Student: What is the starting design, and how does it sit on its target?

The target is an ArsC/Spx/MgsR family protein from Lactococcus: MITLISAKNNASVQKMKNWFIFYGLEFQEVNISSTPQDLKREQVIQMVGLCEEGFSDILSTRKRLPEHLEYWMAAFEDMSFNQAVSLIVDNPCVLCTPIAFDERRIQVGFNIDDMRKFIPDVHRKIVMKDKVTALRKLKIS

The starting minibinder is: GISMEEFFRDHRPVFEAFLRRNGPAAALERNAKKLFIALGIQNGLTVRQVNEWWKVYEKEFRREYL

A model of the two together, with the target as the first chain:
Amino acid sequence: MITLISAKNNASVQKMKNWFIFYGLEFQEVNISSTPQDLKREQVIQMVGLCEEGFSDILSTRKRLPEHLEYWMAAFEDMSFNQAVSLIVDNPCVLCTPIAFDERRIQVGFNIDDMRKFIPDVHRKIVMKDKVTALRKLKIS
Amino acid sequence: GISMEEFFRDHRPVFEAFLRRNGPAAALERNAKKLFIALGIQNGLTVRQVNEWWKVYEKEFRREYL
């Protein structure tokens, strides 16, 4: 099951949703702009584990934060990992949006070429077979 | 707190047992990182410690298992 971390009034979120709908891929939405929002600890831990650089890959560097969050974020690297997860769950506005992830892969931000990682392997194998057949008909090696 | 050397020593048997059970190499590093994070949380590691110590372990992991 693909999870989509979303926010209201976000064009890239809408582009990512439209991409999943176009390819007939199901997803569960976690809208961090809603009240109450349903971001879970397990989801934060999963995202961090899928990222090459951990938390820095999912945290927004361009959002203006309330003053109390700026204080906590200044010491973020020295928090326990558990406390850092709790901070994000309690203040999901610190996350980049959109983020799409499942058990195997993560995409932070919408990029149409990078979204192809979510297409099932069976479909990719069929497409590759068709390319090999087309090359043989055209005698291209 | 626990040192990096103590953390690696204390958990090496768990990592080795886990890796023997987990299938193809493509999934192996992802699952090892997931276990590393879980053990880091259990030991109260900081964000910095998990990030830095995983990079040390990942380098050794890739040399030995991939």
């Amino acid at each position: 099951m693909i999870t989509l971390i979303s926010a209201k009034n976000n064009a890239s979120v809408q582009k990512m949703k439209n991409w999943f709908i176009f390819y007939g891929l199901e997803f569960q939405e976690v809208n961090i702009s809603s009240t109450p929002q349903d971001l879970k600890r397990e989801q934060v831990i999963q995202m961090v584990g899928l990222c090459e650089e951990g938390f820095s890959d999912i945290l927004s560097t361009r959002k203006r934060l309330p003053e109390h969050l700026e204080y906590w974020m200044a010491a973020f690297e020295d928090m326990s990992f558990n406390q850092a997860v709790s901070l994000i769950v309690d203040n999901p506005c610190v996350l980049c949006t959109p983020i799409a992830f499942d058990e195997r892969r993560i995409q932070v931000g919408f990029n149409i070429d990078d979204m192809r990682k979510f297409i099932p392997d069976v479909h990719r194998k069929i497409v590759m077979k068709d390319k090999v057949t087309a090359l043989r008909k055209l005698k291209i090696s | 707190g626990i040192s990096m050397e103590e953390f690696f020593r204390d958990h090496r048997p768990v990592f080795e047992a886990f890796l023997r059970r987990n299938g193809p190499a493509a999934a192996l590093e992802r699952n090892a990182k997931k276990l590393f994070i879980a053990l880091g949380i259990q030991n109260g590691l900081t964000v910095r410690q998990v990030n830095e110590w995983w990079k040390v372990y990942e380098k050794e992991f890739r040399r030995e298992y991939l």

Tutor: All structures and outcomes here are computer predictions, untested by experiment. The binder uses its second and third helices and the loop between them. Its I37, I41 and V50 gather around target F81, while its V47 rests against target F55, F76 and E77. Binder L45, V47 and R48 make backbone hydrogen bonds with target F81, M79 and E77, respectively. Binder R48 and K55 form salt bridges with target D78 and E53, and binder R30 and E58 lie near like charges, target R104 and E52.

Student: Taking this as the working design, does I37→P make it bind more tightly?

Tutor: No, predicted binding is far weaker. Binder I37 lies against target F81, but with proline there is no reliable placement of the binder. Proline lacks the amide hydrogen that a helix uses for bonding, so it probably distorts helix 2 at the interface.

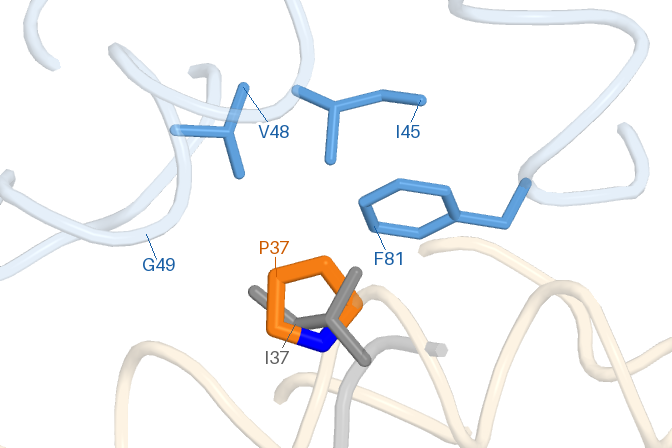
Binder I37→P near target I45, V48, G49 and F81, with the old side chain gray, the new one orange and target residues blue. Only one of the repeated predictions is pictured each time, with dashes for its possible hydrogen bonds; the text goes by what most predictions agree on, which may be fewer bonds.

Student: Is L45→M/R48→K better, worse or the same?

Tutor: Much worse, as modelled. Binder M45 keeps the backbone bond to target F81, and binder K48 keeps the backbone bond and packing with target E77. The salt bridge to target D78 disappears, perhaps because lysine lacks arginine's reach and broad charged tip. That loss is a plausible cause, though the methionine may also contribute.

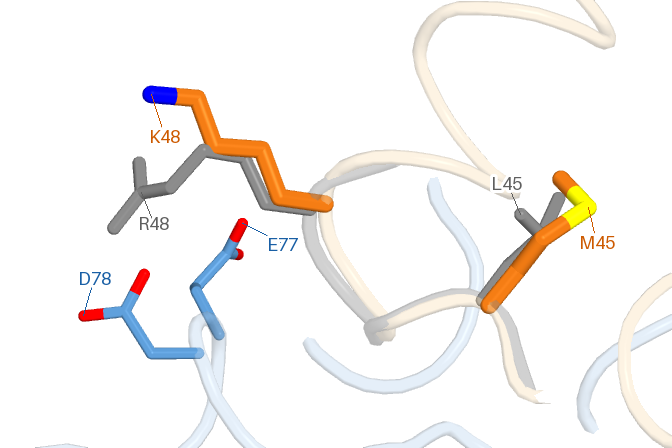
Binder L45→M/R48→K with target E77 and D78.

Student: With K33→P, is binding tightened or loosened?

Tutor: Seemingly neither, in the prediction. Binder K33 touches target G49 and hydrogen bonds to the backbone of target C51. Proline keeps only the G49 contact, and binder R30 also stops leaning on target R104. Those lost contacts appear dispensable, and this spot on helix 2 accepts a proline.

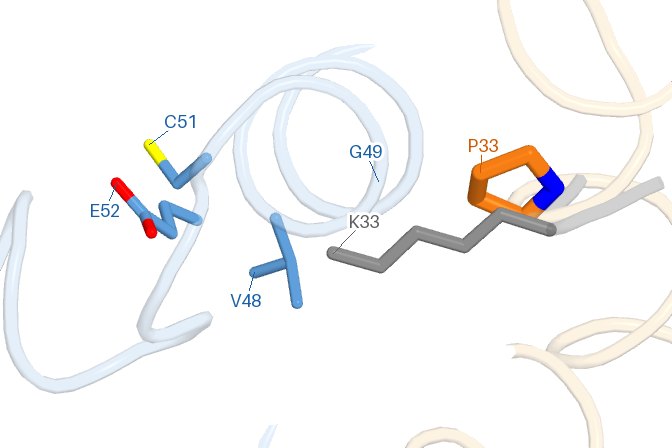
Binder K33→P beside target V48, G49, C51 and E52.

Student: Does the I37→Y candidate bind more tightly than the working design?

Tutor: No, computed binding is essentially unchanged. Where isoleucine meets only target F81, tyrosine also reaches target I45, V48 and G49. Meanwhile, binder K55 loses its salt bridge to target E53. The gain and loss may offset each other, but the position evidently has room for a large ring.

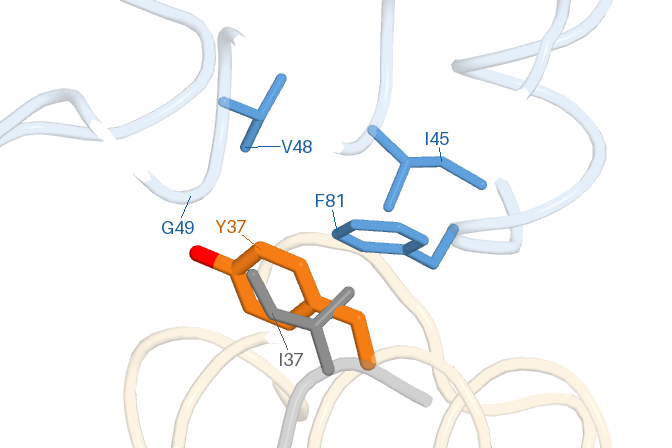
Binder I37→Y among target I45, V48, G49 and F81.

Student: How does I41→V/K55→V compare?

Tutor: It is predicted to be worse. Shortening binder I41 to valine preserves the contact with target F81 but gives up target N82. Valine at binder position 55 cannot pair with target E53 and makes no lasting contact. That bridge also vanishes with I37→Y at no net cost, which casts some suspicion on the shorter residue 41, but neither mutation is tested alone.

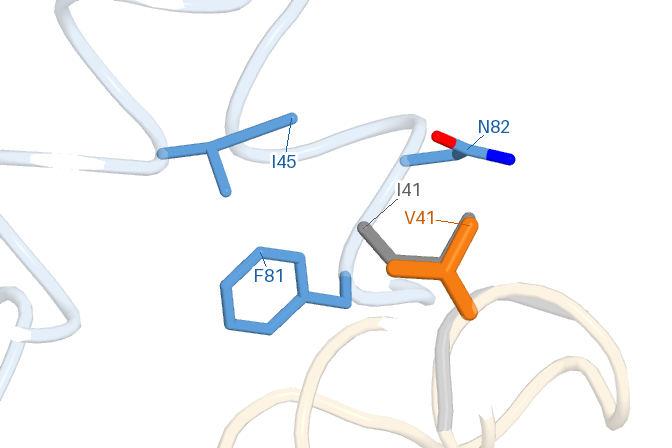
Binder I41→V near target I45, F81 and N82.

Student: Does K34→Y/I37→M tighten or loosen binding?

Tutor: Neither, going by the model. Binder K34 only grazes target Q46, whereas tyrosine hydrogen bonds to its backbone and lies against both it and target G49. Binder M37 keeps target F81 and adds I45 and G49. Again, broader coverage of this patch brings no evident benefit, and the working design stays.

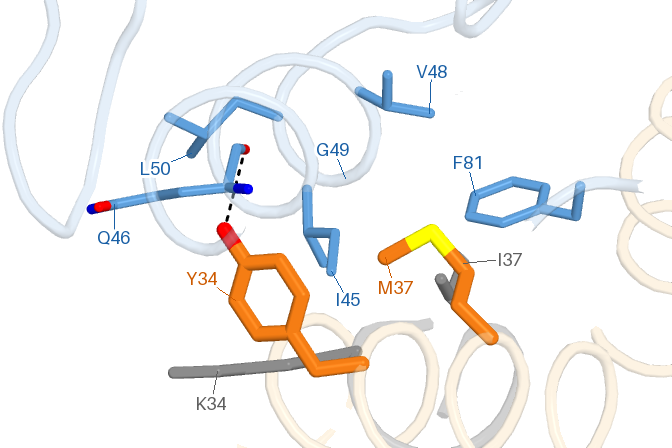
Binder K34→Y/I37→M with target I45, Q46, G49 and F81.

Student: Is binding any tighter with V47→Y?

Tutor: No, it is expected to be far weaker. Binder V47 nestles against target F55, F76 and E77 while its backbone bonds to target M79. With tyrosine, the model finds no dependable binding arrangement. The ring is probably too big for a site where the two backbones come so close.

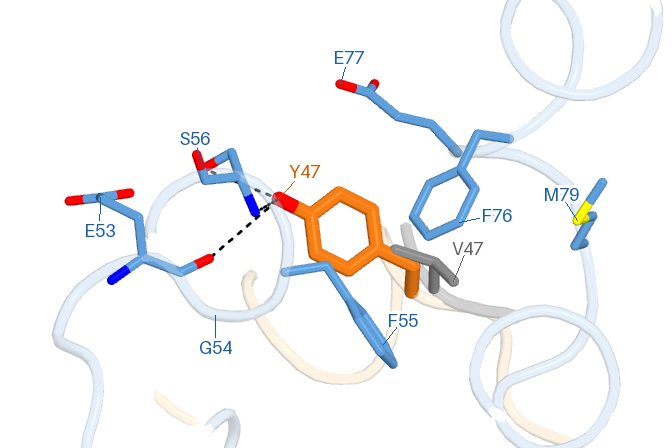
Binder V47→Y near target F55, F76, E77 and M79.

Student: Is T46→I/V47→I better, worse or the same?

Tutor: Far worse, by prediction. In the working design, binder T46 rests on target D78 and M79, next to the site that binder V47 fills. The double mutant has no trustworthy docked position, so its contacts cannot be read. Isoleucine could crowd that site or remove a useful threonine hydroxyl at the start of helix 3, and this pair cannot separate the two effects.

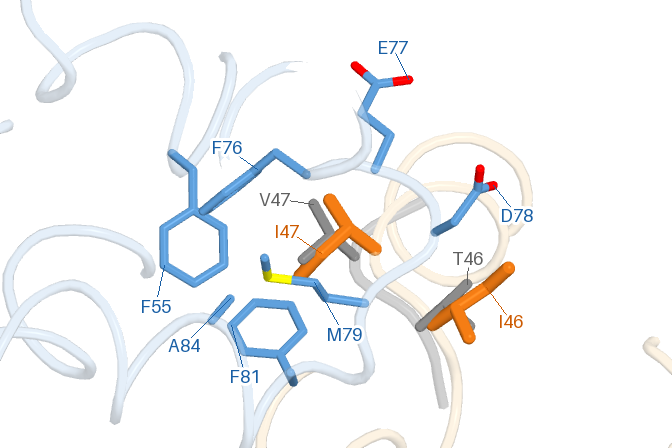
Binder T46→I/V47→I with target F55, F76, E77, D78 and M79.

Student: With F8→L, is binding tightened or loosened?

Tutor: Apparently neither, as computed. Binder position 8 is in helix 1, and neither residue keeps in contact with the target. Leucine seems an adequate hydrophobic substitute, but it offers no advantage and is not kept.

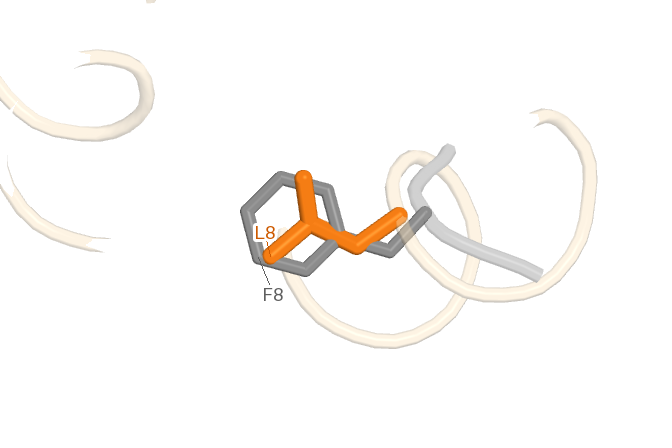
Binder F8→L, with no target residue close enough to draw.

Student: Does K33→R/I41→P bind more tightly than the working design?

Tutor: No, modelled binding is much weaker. Binder R33 keeps the hydrogen bond to target C51 but loses the packing on G49. Binder P41 still touches target F81 but no longer N82. Elsewhere, binder K34 gains a bond to the backbone of target E103, binder I37 reaches target V48, and binder R30 leaves target R104. Since position 33 tolerates even proline, I suspect P41 disturbs the end of helix 2, although arginine is not cleared.

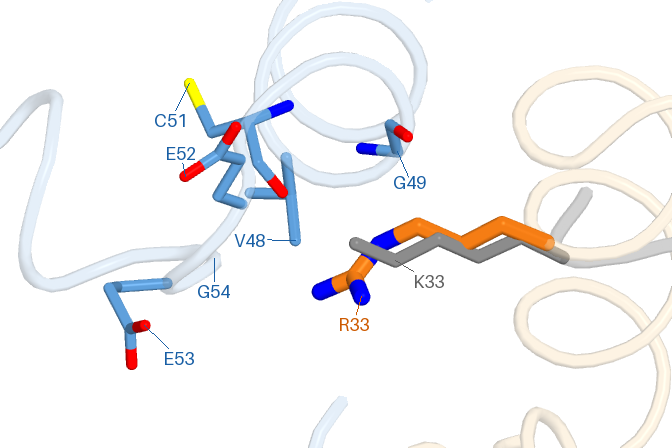
Binder K33→R near target V48, G49, C51 and E52.

Student: And is L28→T better, worse or the same?

Tutor: Better, according to the prediction, so it joins the working design. Binder residue 28 lies in a loop and has no steady contact with the target before or after, so contacts do not explain the gain. A small polar residue might suit the approach to helix 2, but that is conjecture.

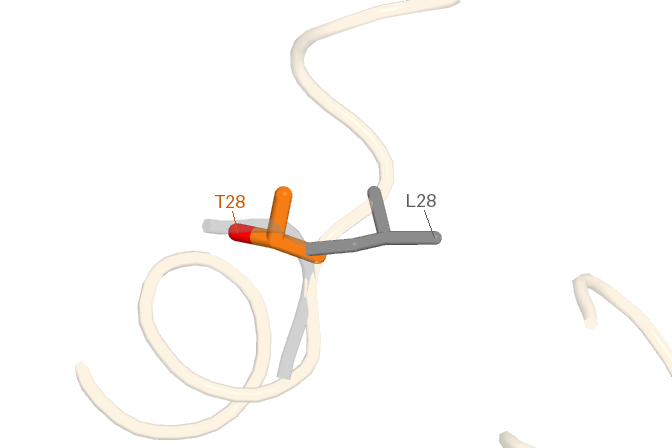
Binder L28→T, with no target residue within drawing range.

Student: On that background, does E16→R tighten or loosen binding?

Tutor: The prediction suggests neither. The mutation reverses a charge on binder helix 1, but neither glutamate nor arginine engages the target there. The working design keeps E16.

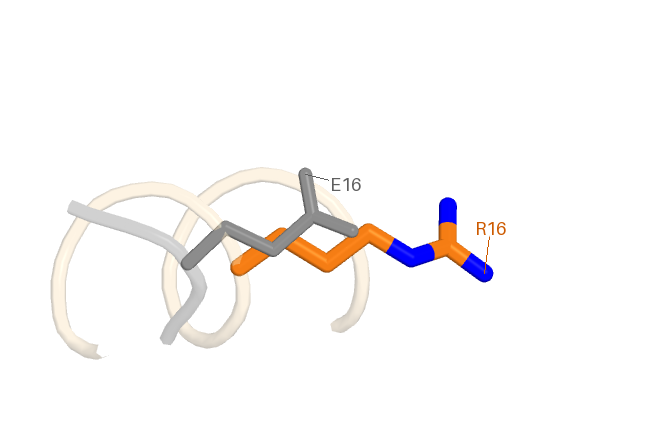
Binder E16→R, with no target residue nearby to show.

Student: Does F15→L/E58→R bind more tightly than the working design?

Tutor: Yes, it is predicted to bind more tightly, and both mutations are carried forward. Binder E58 has no steady target contact in the working design, whereas arginine forms a salt bridge with target E52. A positive charge suits this acidic stretch and is the likelier explanation. Still, binder residue 15, which stays clear of the target in both forms, could help indirectly.

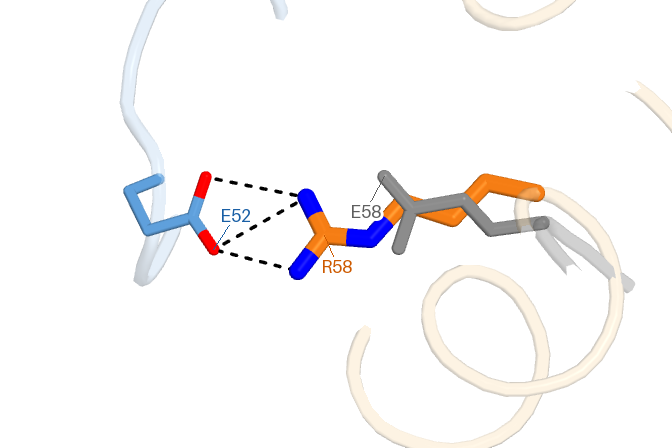
Binder E58→R beside target E52.

Student: How does G44→L/V50→W compare with that design?

Tutor: It comes out far worse in the model. Binder residue 44 only brushes target S80, as glycine or leucine. Tryptophan at binder position 50 keeps target F81 and adds V48. Binder R48 gains a salt bridge to target E77, while binder K55 loses its bridge to target E53. The bulky ring may wedge the partners out of position, or the loop may need glycine's flexibility to turn.

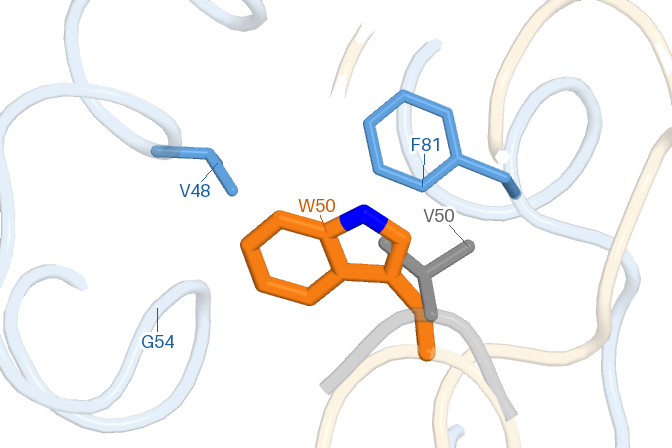
Binder V50→W near target V48, G54 and F81.

Student: With V47→I alone, is binding tightened or loosened?

Tutor: Greatly loosened, by the look of the prediction. Binder I47 retains all of valine's contacts and adds packing on target A84 and a backbone bond to target E77. The contacts therefore do not explain the drop. Taken with the tyrosine result, it suggests a site too snug for even one extra carbon. This mutation could also be enough to account for the T46→I/V47→I result.

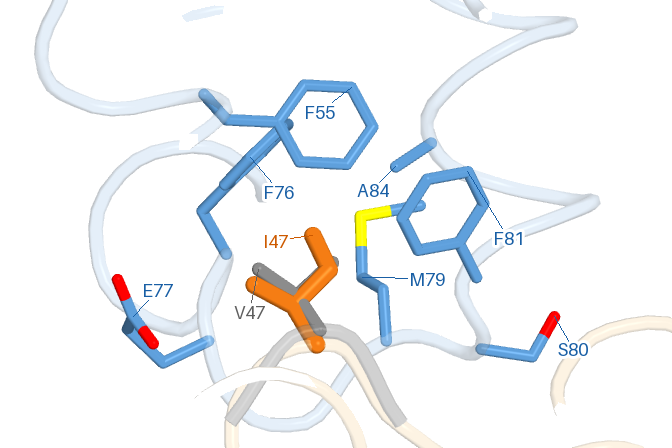
Binder V47→I among target F55, F76, E77, M79 and A84.

Student: Does K33→R/I41→Y bind more tightly than the working design?

Tutor: No, computed binding is far weaker. In the working design, binder K33 bonds to the backbones of target G49 and C51, and arginine keeps both bonds but loses the packing on G49. Binder Y41 retains isoleucine's contacts with target I45, F81 and N82 and adds a hydrogen bond to target R41. Binder K34 also gains a bond to the backbone of target E103. Tyrosine may fit poorly despite these additions, but both candidates with R33 fare badly, so the cause remains open.

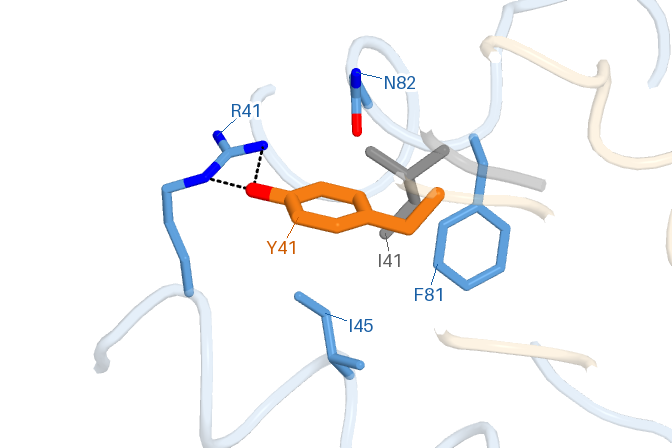
Binder I41→Y with target R41, I45, F81 and N82.

Student: Which design comes out best overall?

Tutor: The one carrying F15→L/L28→T/E58→R, which has a confidently modelled interface and is predicted to bind better than the start.

Its sequence is: GISMEEFFRDHRPVLEAFLRRNGPAAATERNAKKLFIALGIQNGLTVRQVNEWWKVYRKEFRREYL

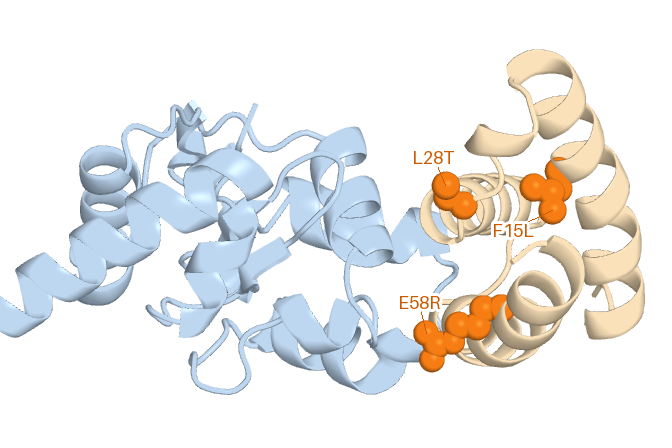
The whole final complex, with the target pale blue, the binder pale orange and the side chains that differ from the start as orange spheres.

Student: So what does this target want from a binder?

Tutor: The predictions favor a close fit along target residues 77 to 81, held by backbone bonds from binder positions 45, 47 and 48. Binder position 47 wants valine against target F55 and F76, with both larger replacements costly. Around target F81, they favor moderately sized hydrophobic residues, binder I41 and V50, although those positions change only in paired mutations. Binder position 37 accepts isoleucine, tyrosine or, alongside Y34, methionine.

They also favor positive charges facing the target's acidic residues, with binder R48 at D78, K55 at E53 and R58 at E52, though none is tested in isolation. Away from the interface, threonine is preferred to leucine at binder position 28. The things to avoid are proline at binder position 37 and probably 41, extra bulk at 47 and possibly 50, and assuming that more contacts mean tighter predicted binding.